The target is a four helix bundle protein from Alphaproteobacteria.

Target sequence: MEKEGSYIKRAKDLEVYRRAYAVSLELHRATLVFPKIEQYALADQMRRSSKAICANLAEGFAKQTHSRPEFARFISMAMGSCSEVETWISYAFDLGYITQAQRDEWLHAYVHIYGMLVNLRERLK

Starting nanobody, numbered sequentially rather than by an antibody scheme: QLQLVESGGGLVQAGGSMRLSCAASRNIEFFEMGWHRQAPGKQRELVAKILGGATDYADSVKGRFTISRDNTKNTVYLQMNSLKVEDTAVYYCAAYRILSGQTYWGQGTQVTVSS

Folding the sequences together gives this model.
């Protein structure tokens, strides 16, 4: 973590972190009403994969002071979590657990987050 | 819809402190909450914002103002310390839903700092 200016930068100050965090909270709330069997299956997977984006960003950000390639590797893992949660959203829609509006809004958000992660990783080269 | 009601404004002497509150009509956990202000004849400006513990402040208020939230009470606070005459403005609570880009605004509360 680079110290510069009047305050210390943290992973949660990244725009991509802010967006991923907001979406993960919406997914968490929405999955609570999925059928009981899914609470240990699809709903659990959606909650884990959506939160993993921010968790990987935070861990990678903490390591950047020693290794920019290591930070880039955690960004790549966050990108994988984006693709994973997009898959689960598609299942949730096809199984009738979420509306088309929810599906469209969330998938659009994760496409945007993925692009932001690509750009962030490029800046580490 | 989301409704926001500010309170806590009023008259305060320079160097003094004041706490603003913003009560929301429903759950605010996935909104980016913020305070903006508008002084007479000036454009509205961001003062502070908060999401998931991440805070950001206008340079003019850093170290003097603190934004906080209590999701169990659907309430956002602005603690204002070491107030200056230039802090005189109408303060607006805002809630921003990142996914839609929609912003909800309160009616505003007047803060007047006298010398």
């Amino acid at each position: 973590m680079e110290k510069e200016g009047s305050y210390i930068k943290r992973a949660k100050d990244l725009e991509v972190y802010r967006r991923a965090y907001a979406v993960s909270l919406e997914l968490h709330r929405a999955t609570l009403v999925f059928p009981k069997i899914e609470q240990y299956a699809l709903a659990d997977q959606m909650r884990r994969s959506s939160k993993a984006i921010c968790a990987n960003l935070a861990e990678g950000f903490a390591k950047q002071t020693h290794s920019r390639p290591e930070f880039a590797r955690f960004i790549s893992m966050a990108m994988g979590s984006c693709s994973e949660v997009e898959t689960w959203i598609s299942y949730a829609f096809d199984l009738g657990y979420i509306t088309q509006a929810q599906r469209d809004e969330w998938l659009h958000a994760y496409v945007h987050i993925y692009g932001m992660l690509v750009n962030l990783r490029e800046r580490l080269k | 819809q989301l409704q926001l009601v500010e309170s806590g404004g009023g008259l305060v002497q320079a160097g003094g402190s004041m706490r603003l509150s913003c009560a929301a009509s429903r759950n605010i956990e996935f909104f980016e909450m913020g305070w903006h202000r508008q002084a007479p004849g000036k454009q509205r400006e961001l003062v502070a914002k908060i999401l998931g513990g991440a805070t950001d402040y206008a340079d003019s208020v850093k170290g003097r103002f603190t934004i906080s939230r209590d999701n169990t009470k659907n309430t956002v606070y602005l603690q204002m310390n070491s107030l200056k005459v230039e802090d005189t403005a109408v303060y607006y609570c805002a809630a921003y839903r990142i996914l839609s880009g929609q912003t909800y605004w309160g009616q505003g509360t007047q803060v007047t700092v006298s010398s």

All structures and effects on binding described here come from computational prediction, not from laboratory measurement.

The first variant makes two replacements in the binder's CDR1, Asn27Tyr + Phe30Val, and the predicted consequence is strengthened binding. Asn27 only grazes the target's Arg29, whereas Tyr27 rests against it, a pairing in which an aromatic ring can offer a broad surface to the long arginine side chain. Val30 lies against target Leu25 and Glu26, as the larger phenylalanine does. Elsewhere, binder Leu99 gains contact with target Ala22, and binder Leu51 loses contact with target Arg18. Since the replacements arrive together, neither can be credited alone. Both are carried forward, and this variant becomes the current lead.

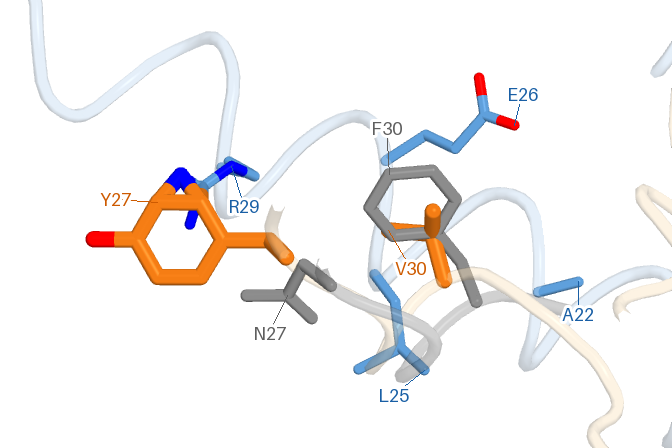
Asn27Tyr + Phe30Val beside target Ala22, Leu25, Glu26 and Arg29, with old side chains in gray, new ones in orange and target residues in blue. Here and below, any dashes link polar atoms that lie close in one sampled model; the text follows the consensus of the predictions, so the two can differ.

After Thr55Leu, in CDR2, predicted binding is on par with that of the current lead. Thr55 makes only a glancing contact with the target's Arg10, and the leucine finds no lasting partner. Added hydrophobic surface presumably earns nothing where there is no target surface to bury it against. Threonine stays.

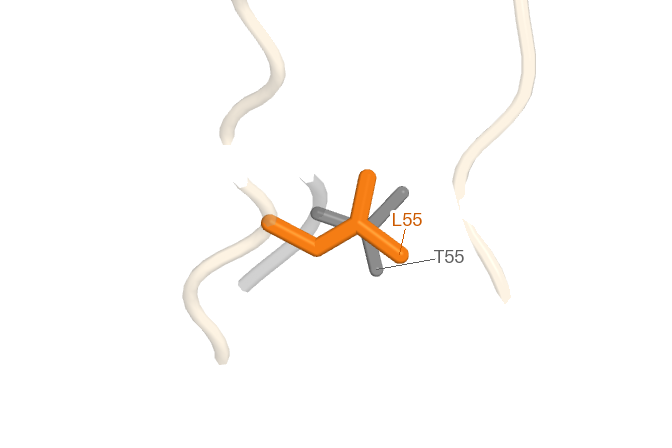
Thr55Leu in the binder, with no target residue near enough to be drawn.

As far as binding the target goes, Arg97Glu in CDR3 is predicted to be severely detrimental. The binder's Arg97 forms salt bridges with target Glu26 and Glu105, and with glutamate in its place the binder can no longer be positioned reliably. The likely reason is that the charge reversal puts a carboxylate among the target's own, turning attraction into repulsion. The replacement is dropped.

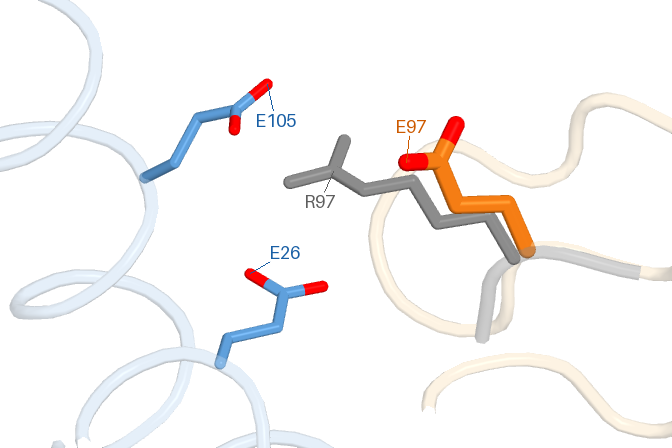
Arg97Glu with target Glu26 and Glu105.

Swapped into the current lead, Ser100Lys impairs modelled binding. This CDR3 position is at the fringe of the interface, where serine just brushes the target's Glu105. A lysine might seem well placed to pair with that acid, but it too only brushes it and forms no salt bridge. Binder Leu51 meanwhile regains contact with target Arg18. These contacts do not explain the loss, and Ser100 is retained.

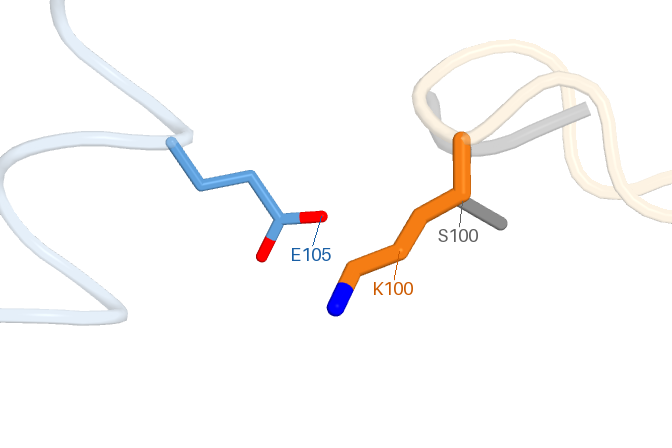
Ser100Lys with target Glu105.

If Ile98Asp is applied to the binder, binding is expected to go down sharply. Ile98, in CDR3, nestles against target Arg18, Arg19 and Ala22, while the aspartate variant yields no dependable model of the complex. Neighbouring arginines may look like an invitation to an acid, but their hydrocarbon stems, together with the alanine methyl group, can form a largely nonpolar surface. A short, charged side chain probably covers that surface poorly and is costly to strip of water. Ile98 stays.

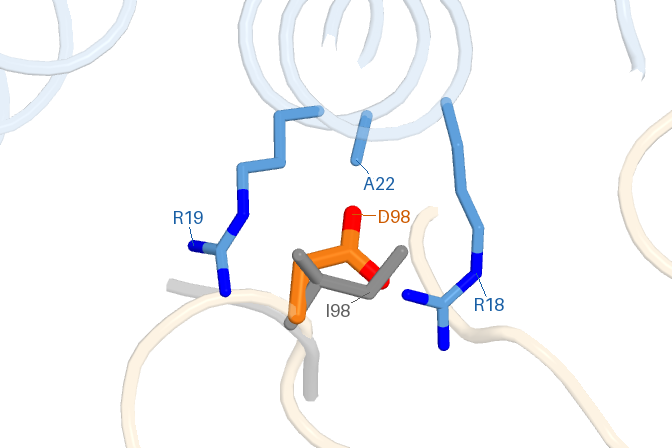
Ile98Asp, superimposed on the earlier design's pose, with target Arg18, Arg19 and Ala22.

The computed consequence of Arg97Asp is greatly weakened binding. The arginine that pairs with target Glu26 and Glu105 is again replaced by an acid, and again the placement of the binder becomes uncertain. That aspartate and glutamate fare alike suggests that the trouble lies in their shared negative charge rather than in their length. The current lead is unchanged.

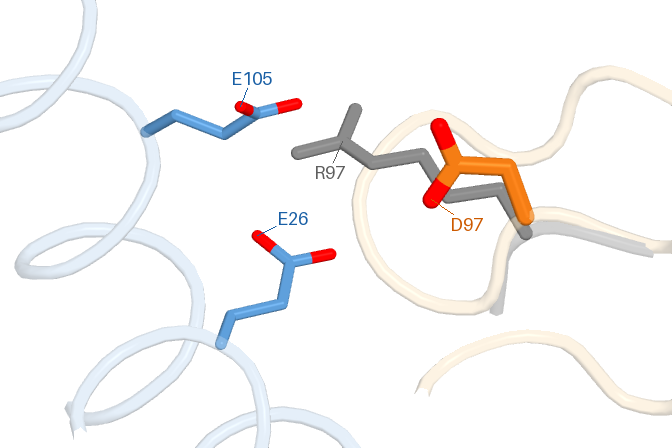
Arg97Asp, superimposed on the earlier design's pose, with target Glu26 and Glu105.

Binding after Glu29Gln is predicted to be worse than that of the current lead. The binder's Glu29, in CDR1, forms a salt bridge with the target's Arg29. Glutamine has nearly the same shape but no charge, and it is left with only a faint touch on target Leu25. The loss plausibly comes from giving up an ion pair with nothing substantial in exchange, and the replacement is not kept.

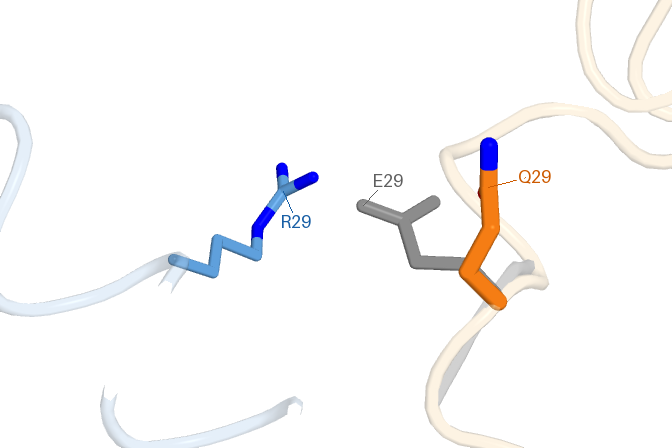
Glu29Gln in the binder with Arg29 of the target.

For binding to the target, Leu51Phe in CDR2 is modelled as beneficial. In the current lead, Leu51 leans on target Tyr21 alone, whereas phenylalanine spans target Arg18, Tyr21 and Ala22, which lie together on one face of a helix. The larger, flat ring appears to cover this patch more fully, enough to outweigh a lost contact between binder Ala54 and target Lys12. The Phe51 variant becomes the current lead.

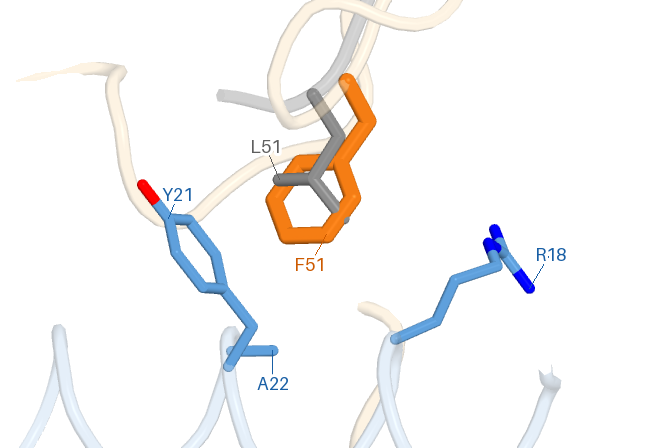
Leu51Phe with target Arg18, Tyr21 and Ala22.

Introduced into the current lead, Tyr27Gln + Ile98Gln badly impairs predicted binding. The variant removes both the ring that lies against target Arg29 and the branched hydrocarbon that lies against target Arg18, Arg19 and Ala22. No trustworthy arrangement of the complex emerges, so the glutamines' contacts cannot be read. The result agrees with a need for nonpolar character at binder position 98, although the loss of Tyr27 may also contribute. Neither replacement is kept.

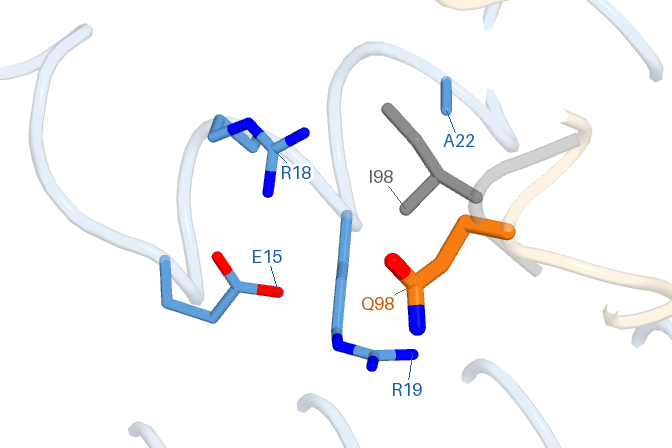
Ile98Gln, overlaid on the earlier design's pose, with target Glu15, Arg18, Arg19 and Ala22.

If Phe51Met is applied, computed binding goes down. Methionine still reaches target Tyr21 and Ala22 but lacks the ring's contact with target Arg18. Hydrophobicity alone therefore seems insufficient to match phenylalanine, since a slender, flexible chain covers less of the helix and has more freedom to lose on binding. Phe51 remains.

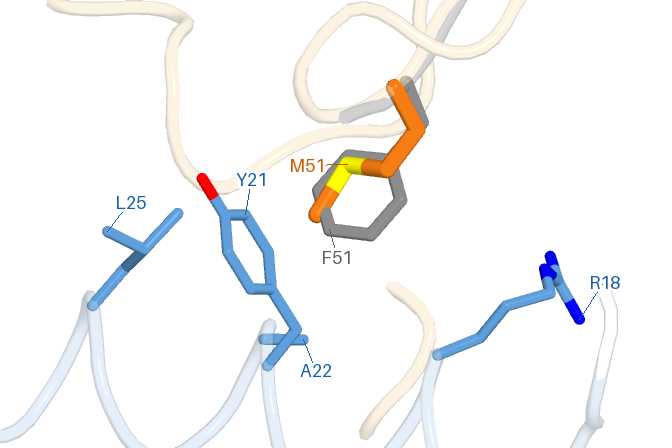
Phe51Met with target Arg18, Tyr21, Ala22 and Leu25.

The predicted consequence of Tyr27Trp + Phe51Ala is much weaker binding. Trp27 lies against target Arg29, as tyrosine does. Ala51, however, is too short to keep any of the contacts with target Arg18, Tyr21 and Ala22, and binder Ile98 also loses touch with target Ala22. Given how leucine and methionine fare at position 51, the missing ring is the likelier cause, though the tryptophan is not tested separately. The variant is set aside.

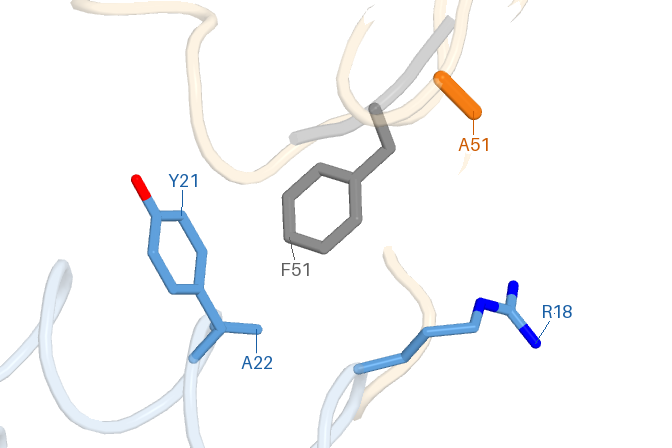
Phe51Ala with target Arg18, Tyr21 and Ala22.

After Gly52Trp + Ile98Glu, modelled binding is far worse than that of the current lead. Gly52, in CDR2, only skims target Lys12 and Tyr21, while Ile98 sits on target Arg18, Arg19 and Ala22. With both replaced, the prediction settles on no convincing binding geometry. Glutamate may be as ill suited to position 98 as aspartate, and tryptophan may crowd the interface or distort the loop, but the two effects cannot be separated. Both are discarded.

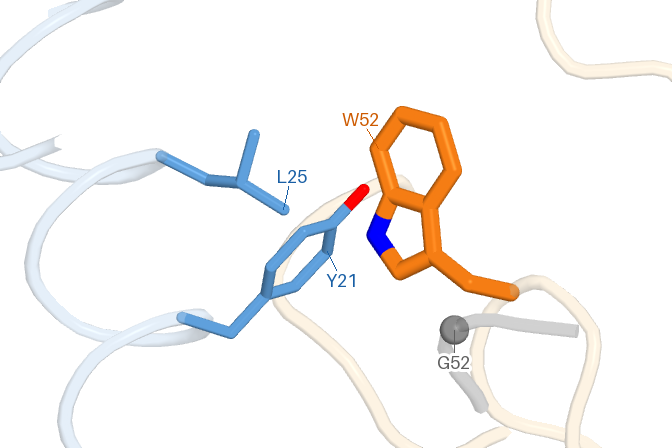
Gly52Trp, overlaid on the earlier design's pose, with target Tyr21 and Leu25.

As far as predicted binding goes, Gly53Asp + Arg97Tyr is strongly detrimental. Locally, the new contacts look attractive. Asp53 forms salt bridges with target Arg10 and Lys12, and Tyr97 rests on target Glu26 and hydrogen bonds to both Glu26 and Glu105, in place of the arginine's salt bridges. Binder Arg26 also pairs with target Glu26, and binder Leu99 meets target Arg19.

Against these gains, binder Glu32 loses its salt bridge with target Arg18, and binder Phe51 parts from target Tyr21 and Ala22. One reading is that the binder shifts to make the new interactions at the expense of more valuable ones, which is why a replacement has to be judged across the whole interface. The current lead stands.

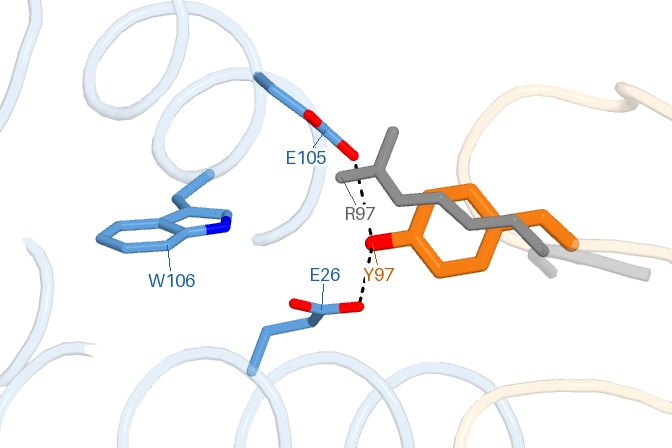
Arg97Tyr with target Glu26, Glu105 and Trp106.

Swapped into the current lead, Glu29Asp + Arg97Asn does not appreciably alter computed binding. Asp29 keeps both the salt bridge with target Arg29 and the contact with target Leu25. Asn97 has no persistent partner, so the bridges to target Glu26 and Glu105 disappear. Elsewhere, binder Ala54 and Leu99 pick up target Lys12 and Arg19 respectively, while binder Ile98 loses target Ala22.

The salt bridges of Arg97 are thus dispensable in this setting, perhaps because the other changes compensate. This suggests that acids at position 97 do their harm through repulsion, and not merely by removing the arginine. With no gain, the variant is not adopted.

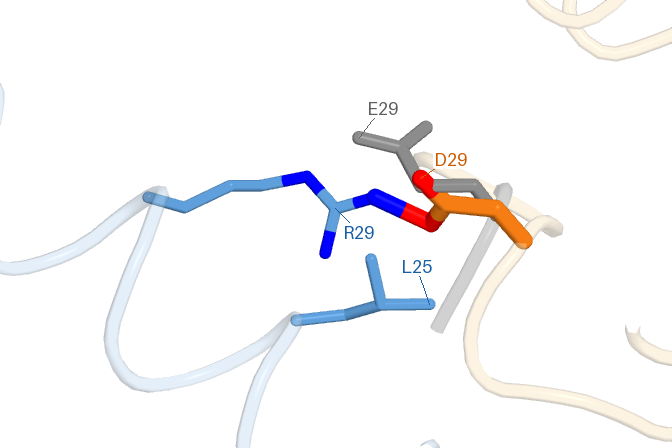
Glu29Asp with target Leu25 and Arg29.

If Leu99Val is applied to CDR3, binding is predicted to go up. Leucine contacts target Val23 and Glu26, and the smaller valine keeps these while adding target Ala22 and Glu105. Because valine branches close to the backbone, it may seat more snugly against the helices than the longer leucine can. This variant becomes the current lead.

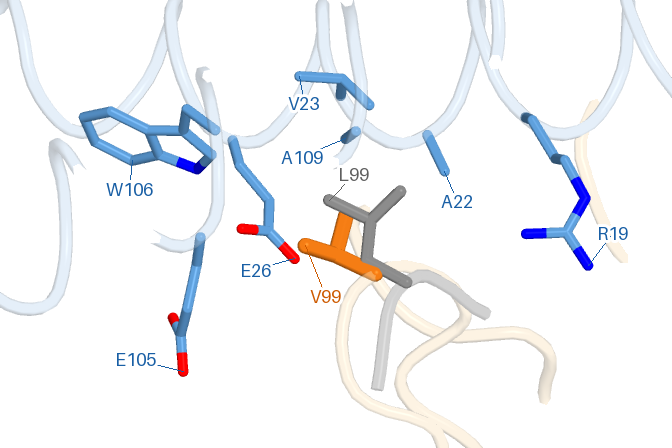
Leu99Val with target Arg19, Ala22, Val23, Glu26, Glu105, Trp106 and Ala109.

The expected consequence of Glu29Phe is preserved binding. The salt bridge with target Arg29 is lost, but the ring lies against that arginine and against target Leu25. Packing apparently makes up for the ion pair, a compensation that glutamine does not provide. As the exchange is about even, the current lead keeps its glutamate.

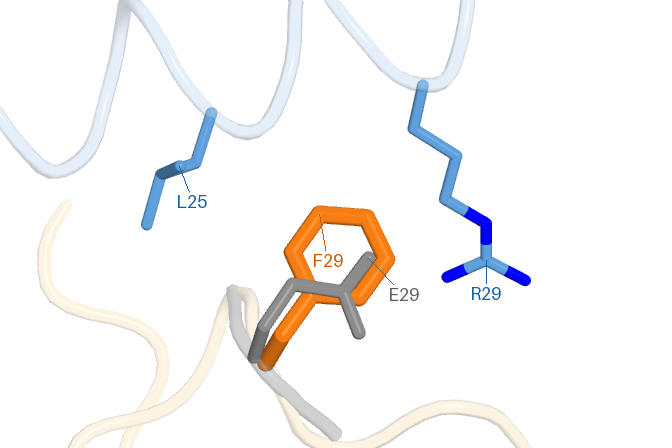
Glu29Phe with target Leu25 and Arg29.

Binding after Glu29Asp + Ala54Val is predicted to be better than that of the current lead. Asp29 holds the salt bridge with target Arg29 on a shorter side chain. In CDR2, Ala54 has no consistent contact in the current lead, whereas Val54 reaches target Lys12, plausibly along its hydrocarbon stem. That is the more visible change, but neither replacement is tested alone, so the credit belongs to the pair. Both are carried forward.

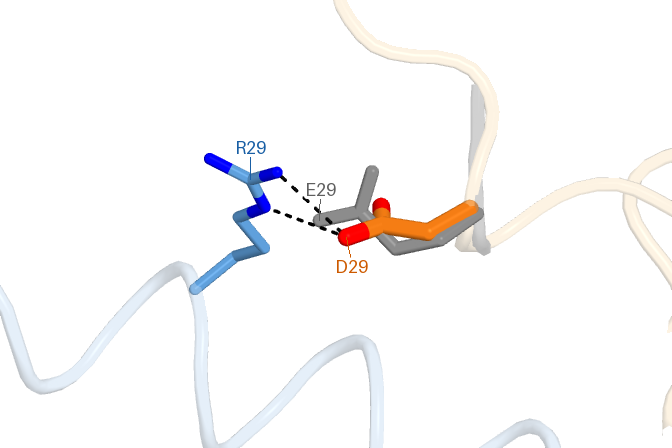
Glu29Asp in the binder with Arg29 of the target.

This variant is the best design overall, and its predicted binding is far better than that of the starting nanobody. It carries Asn27Tyr + Glu29Asp + Phe30Val + Leu51Phe + Ala54Val + Leu99Val, and its interface is modelled with confidence.

Final sequence: QLQLVESGGGLVQAGGSMRLSCAASRYIDVFEMGWHRQAPGKQRELVAKIFGGVTDYADSVKGRFTISRDNTKNTVYLQMNSLKVEDTAVYYCAAYRIVSGQTYWGQGTQVTVSS

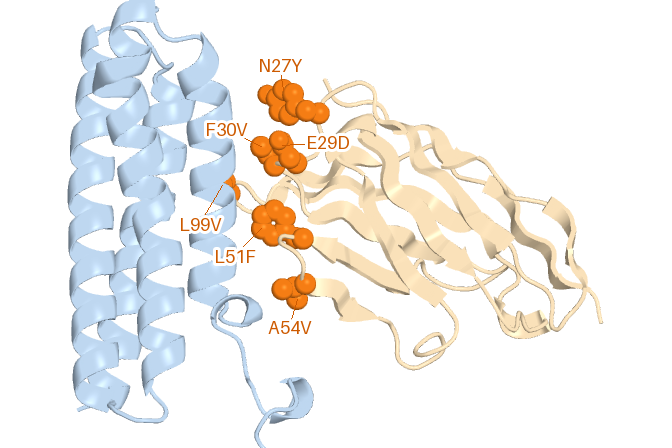
The whole final complex, with the target in pale blue, the binder in pale orange and the side chains that differ from the start as orange spheres.

Against this target, the predictions favor a binder that lays well-fitted nonpolar side chains along the helical surface from target Arg18 to Glu26 and matches the charges around it. Binder position 51 does best with an aromatic ring, which in the final design covers target Arg18, Tyr21, Ala22 and Leu25. Position 98 favors isoleucine, against target Arg18, Arg19 and Ala22, and position 99 favors the compact valine, against target Val23, Glu26 and Glu105. Tyr27 on target Arg29, Val30 on target Leu25 and Glu26, and Val54 on target Lys12 extend the packing, although each enters as half of a pair.

Among the charged contacts, binder position 29 favors a side chain that engages target Arg29, either an acid or, about equally, a phenylalanine ring. Binder Glu32, which is never varied, pairs with target Arg18. Arginine at position 97 suits target Glu26 and Glu105, though asparagine is tolerated alongside Asp29.

The predictions argue most strongly against acids at binder positions 97 and 98. They also disfavor smaller, nonaromatic side chains at 51, glutamine at 29 and lysine at 100, as well as combinations that win new polar contacts while drawing Phe51 away from its patch on the helix.